# Fitting a nanobody to a mixed aromatic and polar surface

The site on this GIY-YIG nuclease family protein from Bacteroidota posed a problem of mixed chemistry. Aromatic and aliphatic side chains lay among glutamates, histidines and exposed strand backbone, so a binder had to cover nonpolar surface while satisfying the polar groups beside it.

Target sequence: MRQYNFFTYILTNHDRTVLYTGVTKDLEIRLIQHYFGSDNKDSFTAKYKCFYLVWFERHQYVQHAIDKEKQIKGLSRNKKIAMIEAENKNWTFLNKEIMEWPPIDPRADSSLRSE

Starting nanobody: EVQLVESGGGLVQAGDSLRLSCTASGRTFGIHFMAWFRQAPGKEREFVSVISLIKDKTDYADSVRGRFSISADSAKNTVYLQMNSLKPEDTAVYYCAVSTSLVSPGLSAEEKYDHWGQGTQVTVSS

Structure prediction before any mutation:
Amino acid sequence: MRQYNFFTYILTNHDRTVLYTGVTKDLEIRLIQHYFGSDNKDSFTAKYKCFYLVWFERHQYVQHAIDKEKQIKGLSRNKKIAMIEAENKNWTFLNKEIMEWPPIDPRADSSLRSE
Amino acid sequence: EVQLVESGGGLVQAGDSLRLSCTASGRTFGIHFMAWFRQAPGKEREFVSVISLIKDKTDYADSVRGRFSISADSAKNTVYLQMNSLKPEDTAVYYCAVSTSLVSPGLSAEEKYDHWGQGTQVTVSS
């Protein structure tokens, strides 16, 4: 299942005023990266603290996920809101549907030692 | 739209095994969960098993836990149900269903499944 699970996703900040659209092959790892800023401290998600998942769509092929991302980025803000609310009316943070939240810092996790 | 095609049903004796498969085709974007349900004659349709394509997690009805195993091939949008140690009580039409929900459907949440197959008959004789 690994190589054929690609995700288009939308994050928001705590107050739900800023939206970020992305694509990933591993949504759990990507949420961890956004939360700890490990990929880029100057990134949009680090700057605006967009850590909270409000929408996602699984795709079998990476090009389908990329095409959906382009479609979403071309939408007006009101159309993005309508799309999110069609499946997530209450703007519930969906991070717990993907993983334990908040995440444990992977560099501090002692279970990554031997055994 | 989305089409679901089940296969692998048939007539077997108690104690035998069968493997069902279901392939989703058409507009398959956003399939997050795939599940099996079954309906015996004169009874309501009941949950059998579900697999999350998001987290690769499975769940089962108590009546089949330990005997049935669900798996998926995401490259083919195909879900399988391996049915071992079959009993006459397992006789039913087995339906494949998919969900595009952002949250896991509950075990009895039939209404959370967006598309359904036509079913495949499984008959277990004593």

Every structure and binding outcome described here was computed, not measured. Residues are numbered sequentially along each chain, without an antibody numbering scheme.

In the starting model, CDR1 hydrogen-bonded to target R58 and rested against target F56, H59 and H64. CDR2 reached target F7, F56 and I98, while CDR3 covered target W55, F56, E87, L94 and E97. A script chose the edits, and each variant was built on and compared with the best design so far, the baseline.

## 1. L102→Y/S104→D

In CDR3, L102 lay against target W55, F56, E87 and L94, while S104 grazed target E97. Replacing both was expected to reduce affinity sharply. No reliable binding pose emerged. The tyrosine may have fitted poorly, or the aspartate may have been repelled by E97.

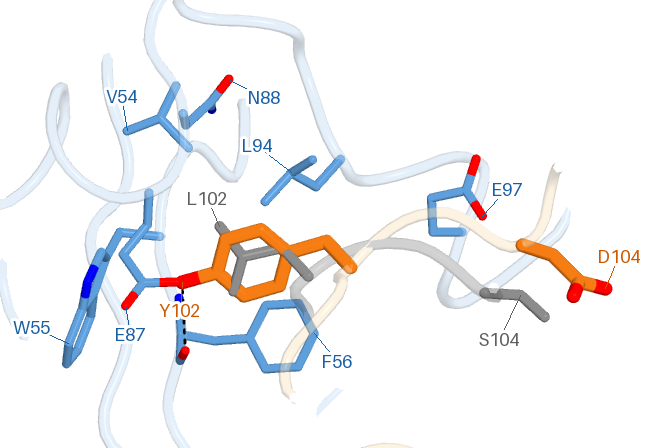
L102→Y/S104→D near target W55, F56, E87 and E97, with old side chains gray, new ones orange and target residues blue. Each close-up shows one of several predicted models, with close polar atoms joined by dashes; the description keeps to bonds found in a majority of the models.

## 2. T100→F

T100, also in CDR3, made only marginal contact with target E87. Phenylalanine was expected to enhance affinity, and this variant became the baseline. The ring found no lasting partner, so direct contact did not explain the gain. Elsewhere, framework S74 gained contacts with target Y4 and Q60, and binder I31 lost its backbone hydrogen bond to target R58.

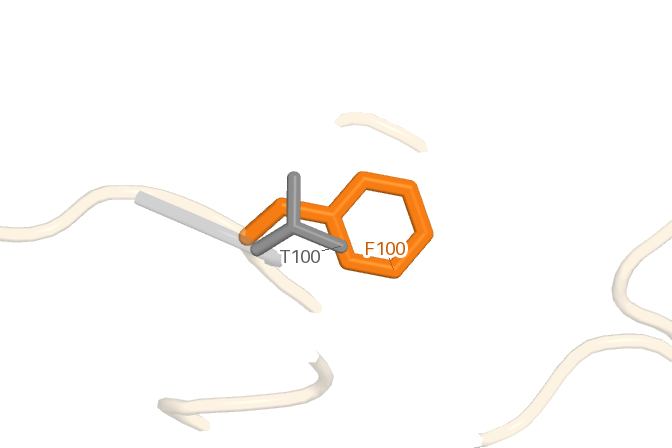
T100→F, with no target residue close enough to be drawn.

## 3. I54→L/L102→R

I54 in CDR2 touched target F56, as did binder L102 within its patch of target W55, E87 and L94. A large loss of affinity was expected for the pair. The nanobody could not be placed with confidence, leaving no contacts from which to assign the loss to either edit.

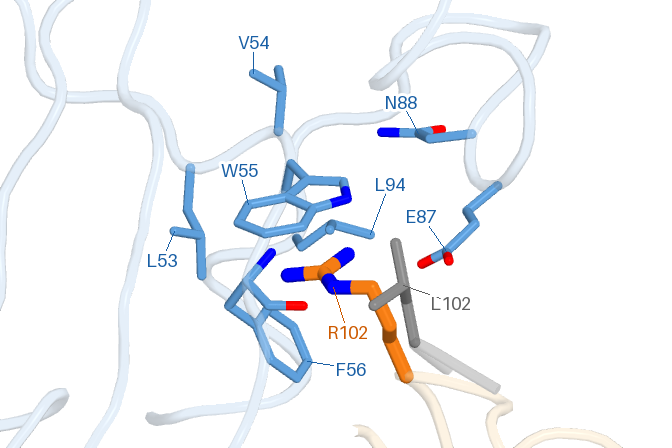
L102→R laid onto the baseline pose, near target W55, F56, E87 and L94.

## 4. V103→D/P105→D

Both CDR3 residues faced target E97, with V103 resting on it and P105 just reaching it. The two aspartates were expected to reduce affinity greatly. Modelling gave no dependable complex, plausibly because two new carboxylates approached an already acidic surface.

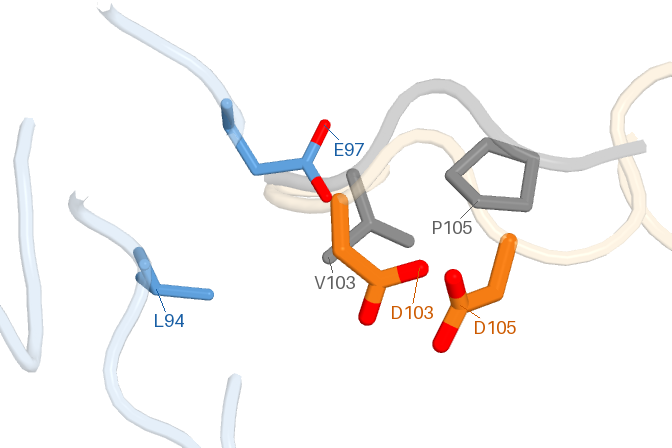
V103→D/P105→D beside target L94 and E97.

## 5. I54→Y/V103→T

Binder I54 and V103 made nonpolar contacts with target F56 and E97, respectively. These more polar replacements were expected to reduce affinity. Y54 contacted target F7, F56 and I98 and hydrogen-bonded to E97, but T103 only skimmed target L94 and E97. Binder K55 traded its contact with I98 for a salt bridge to E97. The new polar bonds may not have repaid the lost packing and the cost of shedding water.

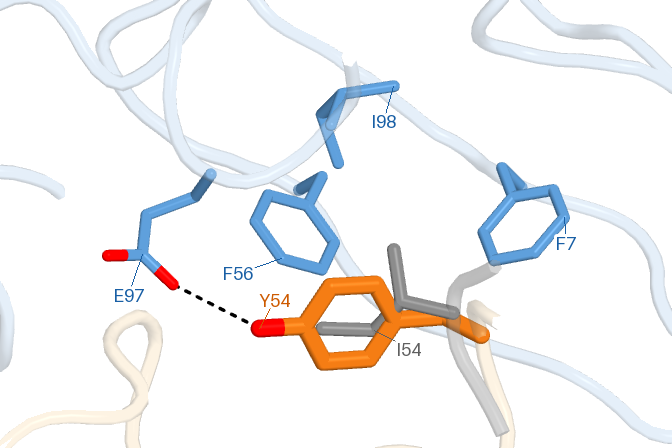
I54→Y among target F7, F56, E97 and I98.

## 6. F29→Y/I54→L

F29 in CDR1 leaned on target E57 and H59, and binder I54 on target F56. Together the edits were expected to reduce affinity severely. No trustworthy pose was found, so the cost of two chemically conservative changes remained unexplained.

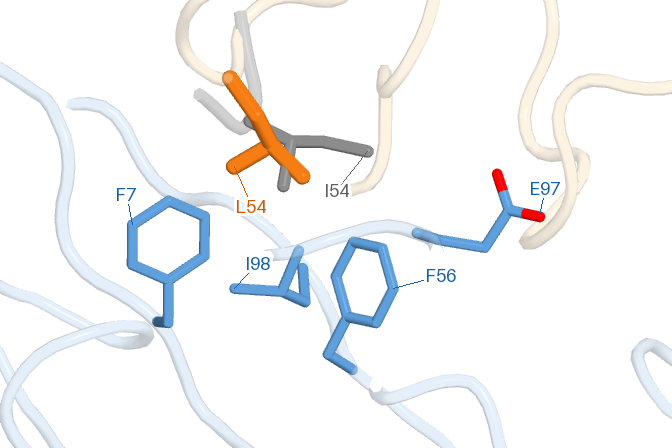
I54→L with target F7, F56, E97 and I98.

## 7. I31→Y/L53→E

I31 in CDR1 brushed target R58. L53 in CDR2 lay against the same arginine and bonded through its backbone to target N5. Predicted affinity fell steeply. E53 still touched R58 but formed no salt bridge, and Y31 had no stable partner. The nanobody shifted, gaining CDR3 contacts with target E87 and T92 while CDR1 lost packing on target F56 and H59 and a backbone bond to R58. Disruption of CDR1 probably outweighed the gains.

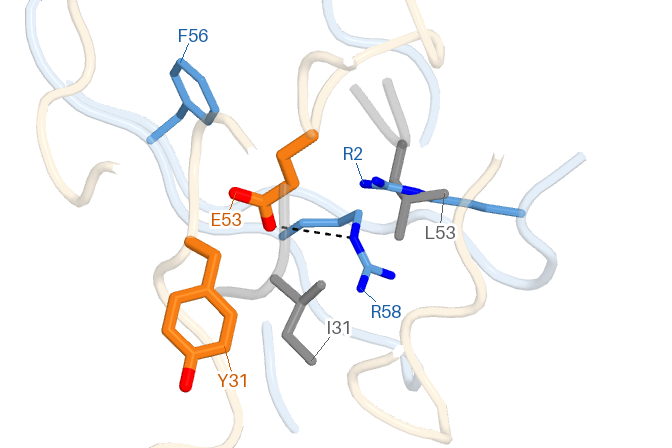
I31→Y/L53→E near target R2, F56 and R58.

## 8. F29→D/L102→R

Two hydrophobic binder residues became charged: F29, beside target E57 and H59, and L102, on target W55, F56, E87 and L94. The combination was expected to enhance affinity, and both edits were carried forward.

D29 hydrogen-bonded to target H59 and H64. R102 kept contact with W55, F56 and L94 and added a bond to the F56 backbone. Binder I31, S74 and N77 gained bonds to target R58, while S74 left target Y4 and Q60. A carboxylate can accept bonds from histidines, and arginine combines a nonpolar stem with a hydrogen-bonding tip, so either edit could have helped. The contrast with variant 3 suggested that the effect of R102 depended on the edits accompanying it.

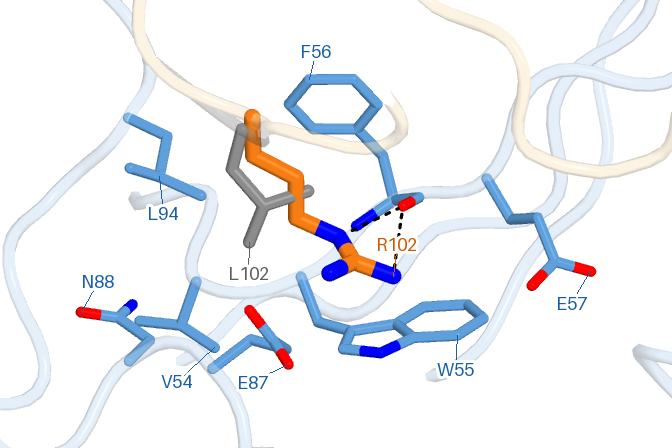
L102→R among target W55, F56, E87 and L94.

## 9. K55→H/V103→Y

K55 in CDR2 bonded to the backbone of target K96 and lay along target E97 and I98. Binder V103 also touched E97. Affinity was expected to stay about the same, and the baseline was kept. H55 bonded to the E97 backbone and retained I98, Y103 reached target N88 and L94, and binder I54 picked up target F7. One set of contacts had apparently replaced another of similar worth.

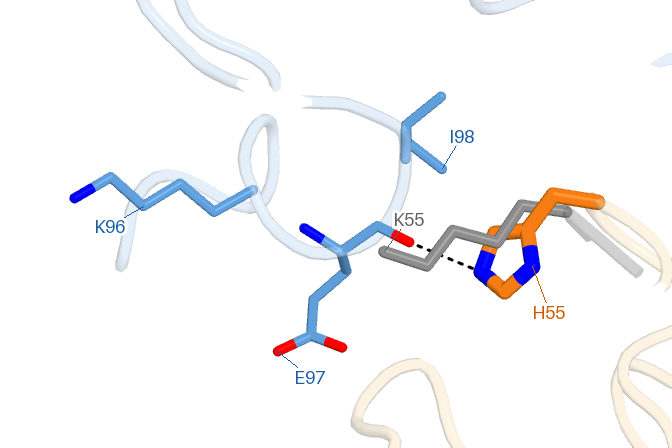
K55→H beside target K96, E97 and I98.

## 10. K55→I/V103→L

Aliphatic residues replaced binder K55, with its bond to target K96, and V103, which rested on target E97. This variant was expected to reduce affinity substantially. I55 still touched target I98 and L103 touched E97, but the K96 bond was gone and the pose moved, separating binder H32 from target F56 and R58. Losing a polar anchor at position 55 may have allowed the movement, although neither edit was tested alone.

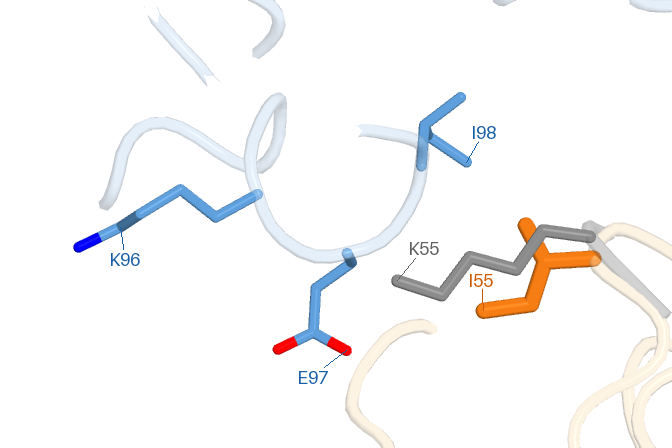
K55→I beside target K96, E97 and I98.

## 11. I54→L/V103→R

In the baseline, binder I54 contacted target F56 and V103 contacted target E97. The edits were expected to enhance affinity and entered the baseline together. L54 spanned target F7 and F56, R103 lightly touched target E87, T92, L94 and E97, and binder R102 gained a salt bridge to E87. Broader aromatic coverage or added positive charge near the glutamates could have contributed. Since L54 had also appeared in variants 3 and 6, its value seemed to depend on context.

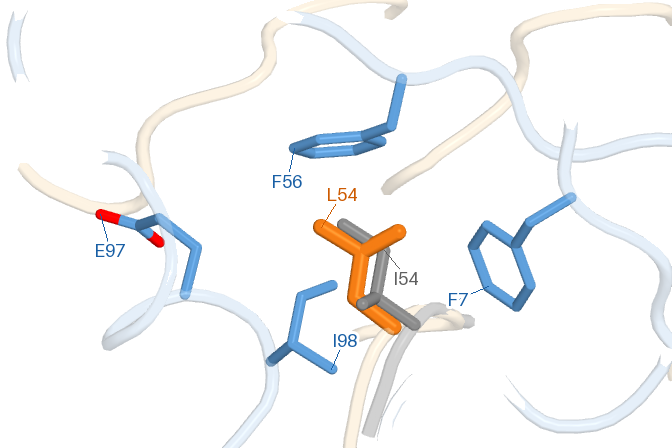
I54→L near target F7, F56, E97 and I98.

## 12. D29→S/R102→P

Binder D29 bridged target H59 and H64, while R102 covered the patch around target W55 and bonded to target F56 and E87. Replacing them was expected to reduce affinity drastically. S29 held only H59. P102 touched target F56, E87 and L94 but lost W55 and all the polar bonds, consistent with proline's lack of a hydrogen-bond donor. Two bonds to target R58 and the contact between binder L54 and target F7 also disappeared.

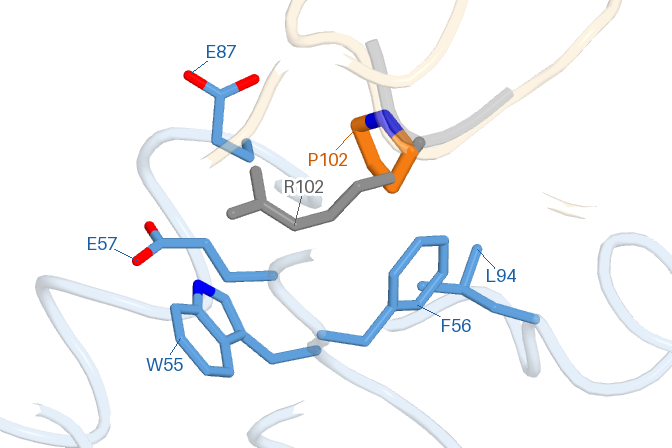
R102→P among target W55, F56, E87 and L94.

## 13. L53→R

Binder L53 sat against target R58, with its backbone bonded to target N5. Arginine here was expected to reduce affinity sharply. No convincing pose remained. Crowding or charge repulsion at R58 was a plausible cause, although the opposite charge had also fared badly as part of variant 7.

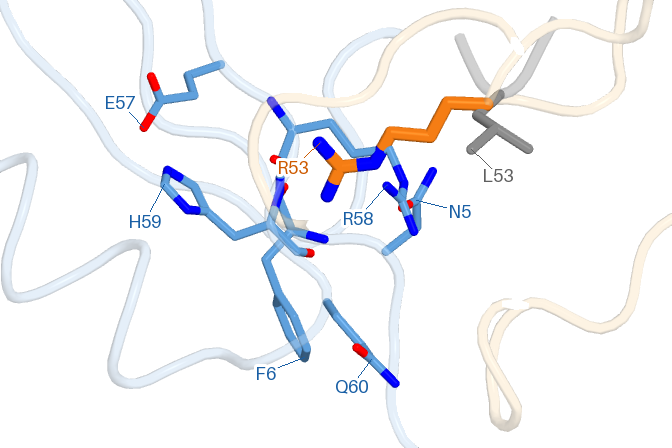
L53→R laid onto the baseline pose, near target N5, E57, R58 and Q60.

## 14. R102→L

This edit restored the original leucine in place of binder R102, which packed against target W55, F56, E87 and L94 and bonded to F56 and E87. The reversion was expected to reduce affinity. Leucine kept all four packing partners but lost the hydrogen bonds and salt bridge, while binder T28 gained a bond to target Q60. The single edit suggested that arginine's polar tip mattered in this background.

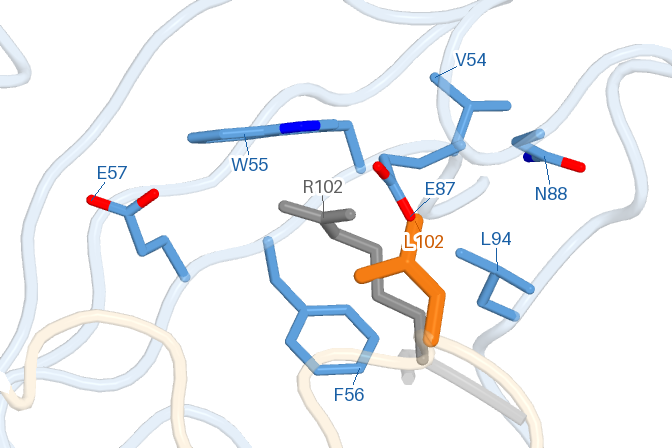
R102→L among target W55, F56, E87 and L94.

## 15. D29→T

Binder D29 hydrogen-bonded to both target H59 and H64. With threonine, a large drop in affinity was expected. T29 touched target E57 and H59 but bonded to neither histidine. Binder I31 and S74 lost their backbone bonds to target R58, with S74 turning to target Q60. The aspartate's double attachment probably helped to align the neighbouring contacts.

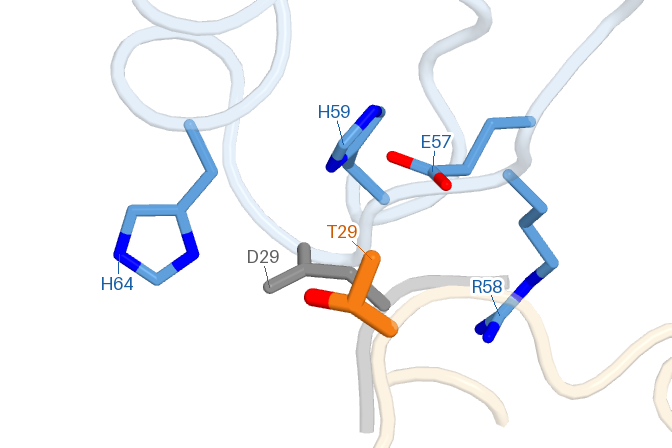
D29→T near target E57, R58, H59 and H64.

## 16. P105→T

P105 in CDR3 only just reached target E97. The edit was expected to leave affinity essentially unchanged and was not retained. T105 made no persistent contact, suggesting a peripheral position.

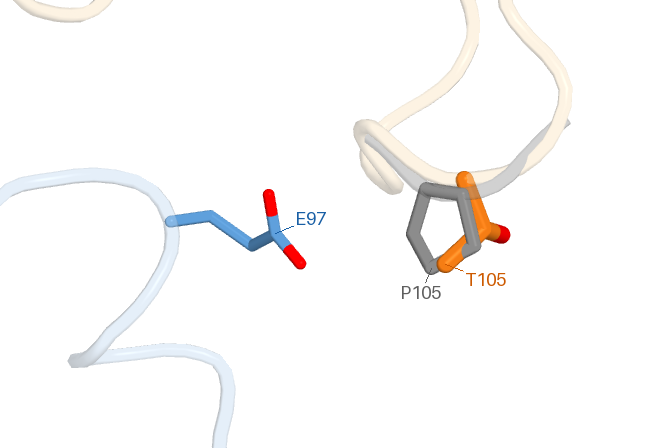
P105→T beside target E97.

## The resulting design and the needs of the site

The best design was variant 11, carrying F29→D/I54→L/T100→F/L102→R/V103→R. These edits were expected to enhance affinity greatly over the starting nanobody, and the interface was modelled with confidence.

Final sequence: EVQLVESGGGLVQAGDSLRLSCTASGRTDGIHFMAWFRQAPGKEREFVSVISLLKDKTDYADSVRGRFSISADSAKNTVYLQMNSLKPEDTAVYYCAVSFSRRSPGLSAEEKYDHWGQGTQVTVSS

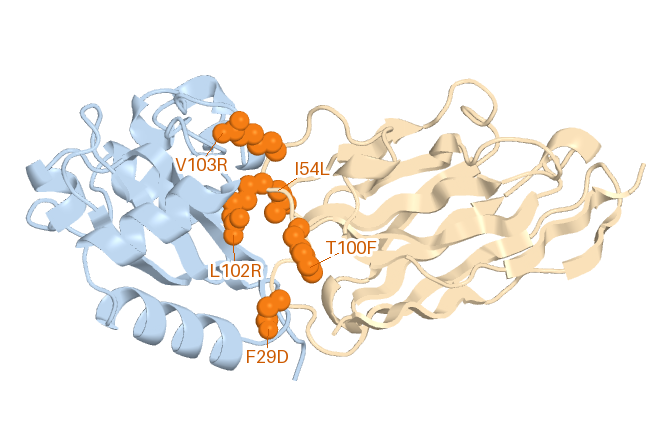
The final complex, with the target pale blue, the binder pale orange and side chains that differ from the start as orange spheres.

The predictions favored a binder that preserved the hydrogen bonds from G30, I31, H32, S74 and N77 to target R58. Two binder side chains flanking this network had the clearest support: aspartate at 29, bridging target H59 and H64, and arginine at 102, covering target W55, F56 and L94 while pairing with E87.

In CDR2, the models favored leucine at 53 against target R58 and a hydrogen-bond donor at 55 for the target backbone near K96 and E97. Leucine at 54, over target F7 and F56, was favored only together with arginine at 103, after D29 and R102 were in place. Phenylalanine at binder position 100 helped without an evident contact.

The predictions argued against arginine at 53 and against giving up the carboxylate at 29 or the arginine at 102. With less certainty, because the edits came in pairs, they also disfavored acidic CDR3 residues near target E97 and changes that pulled CDR1 away from the target strand carrying F56 and R58.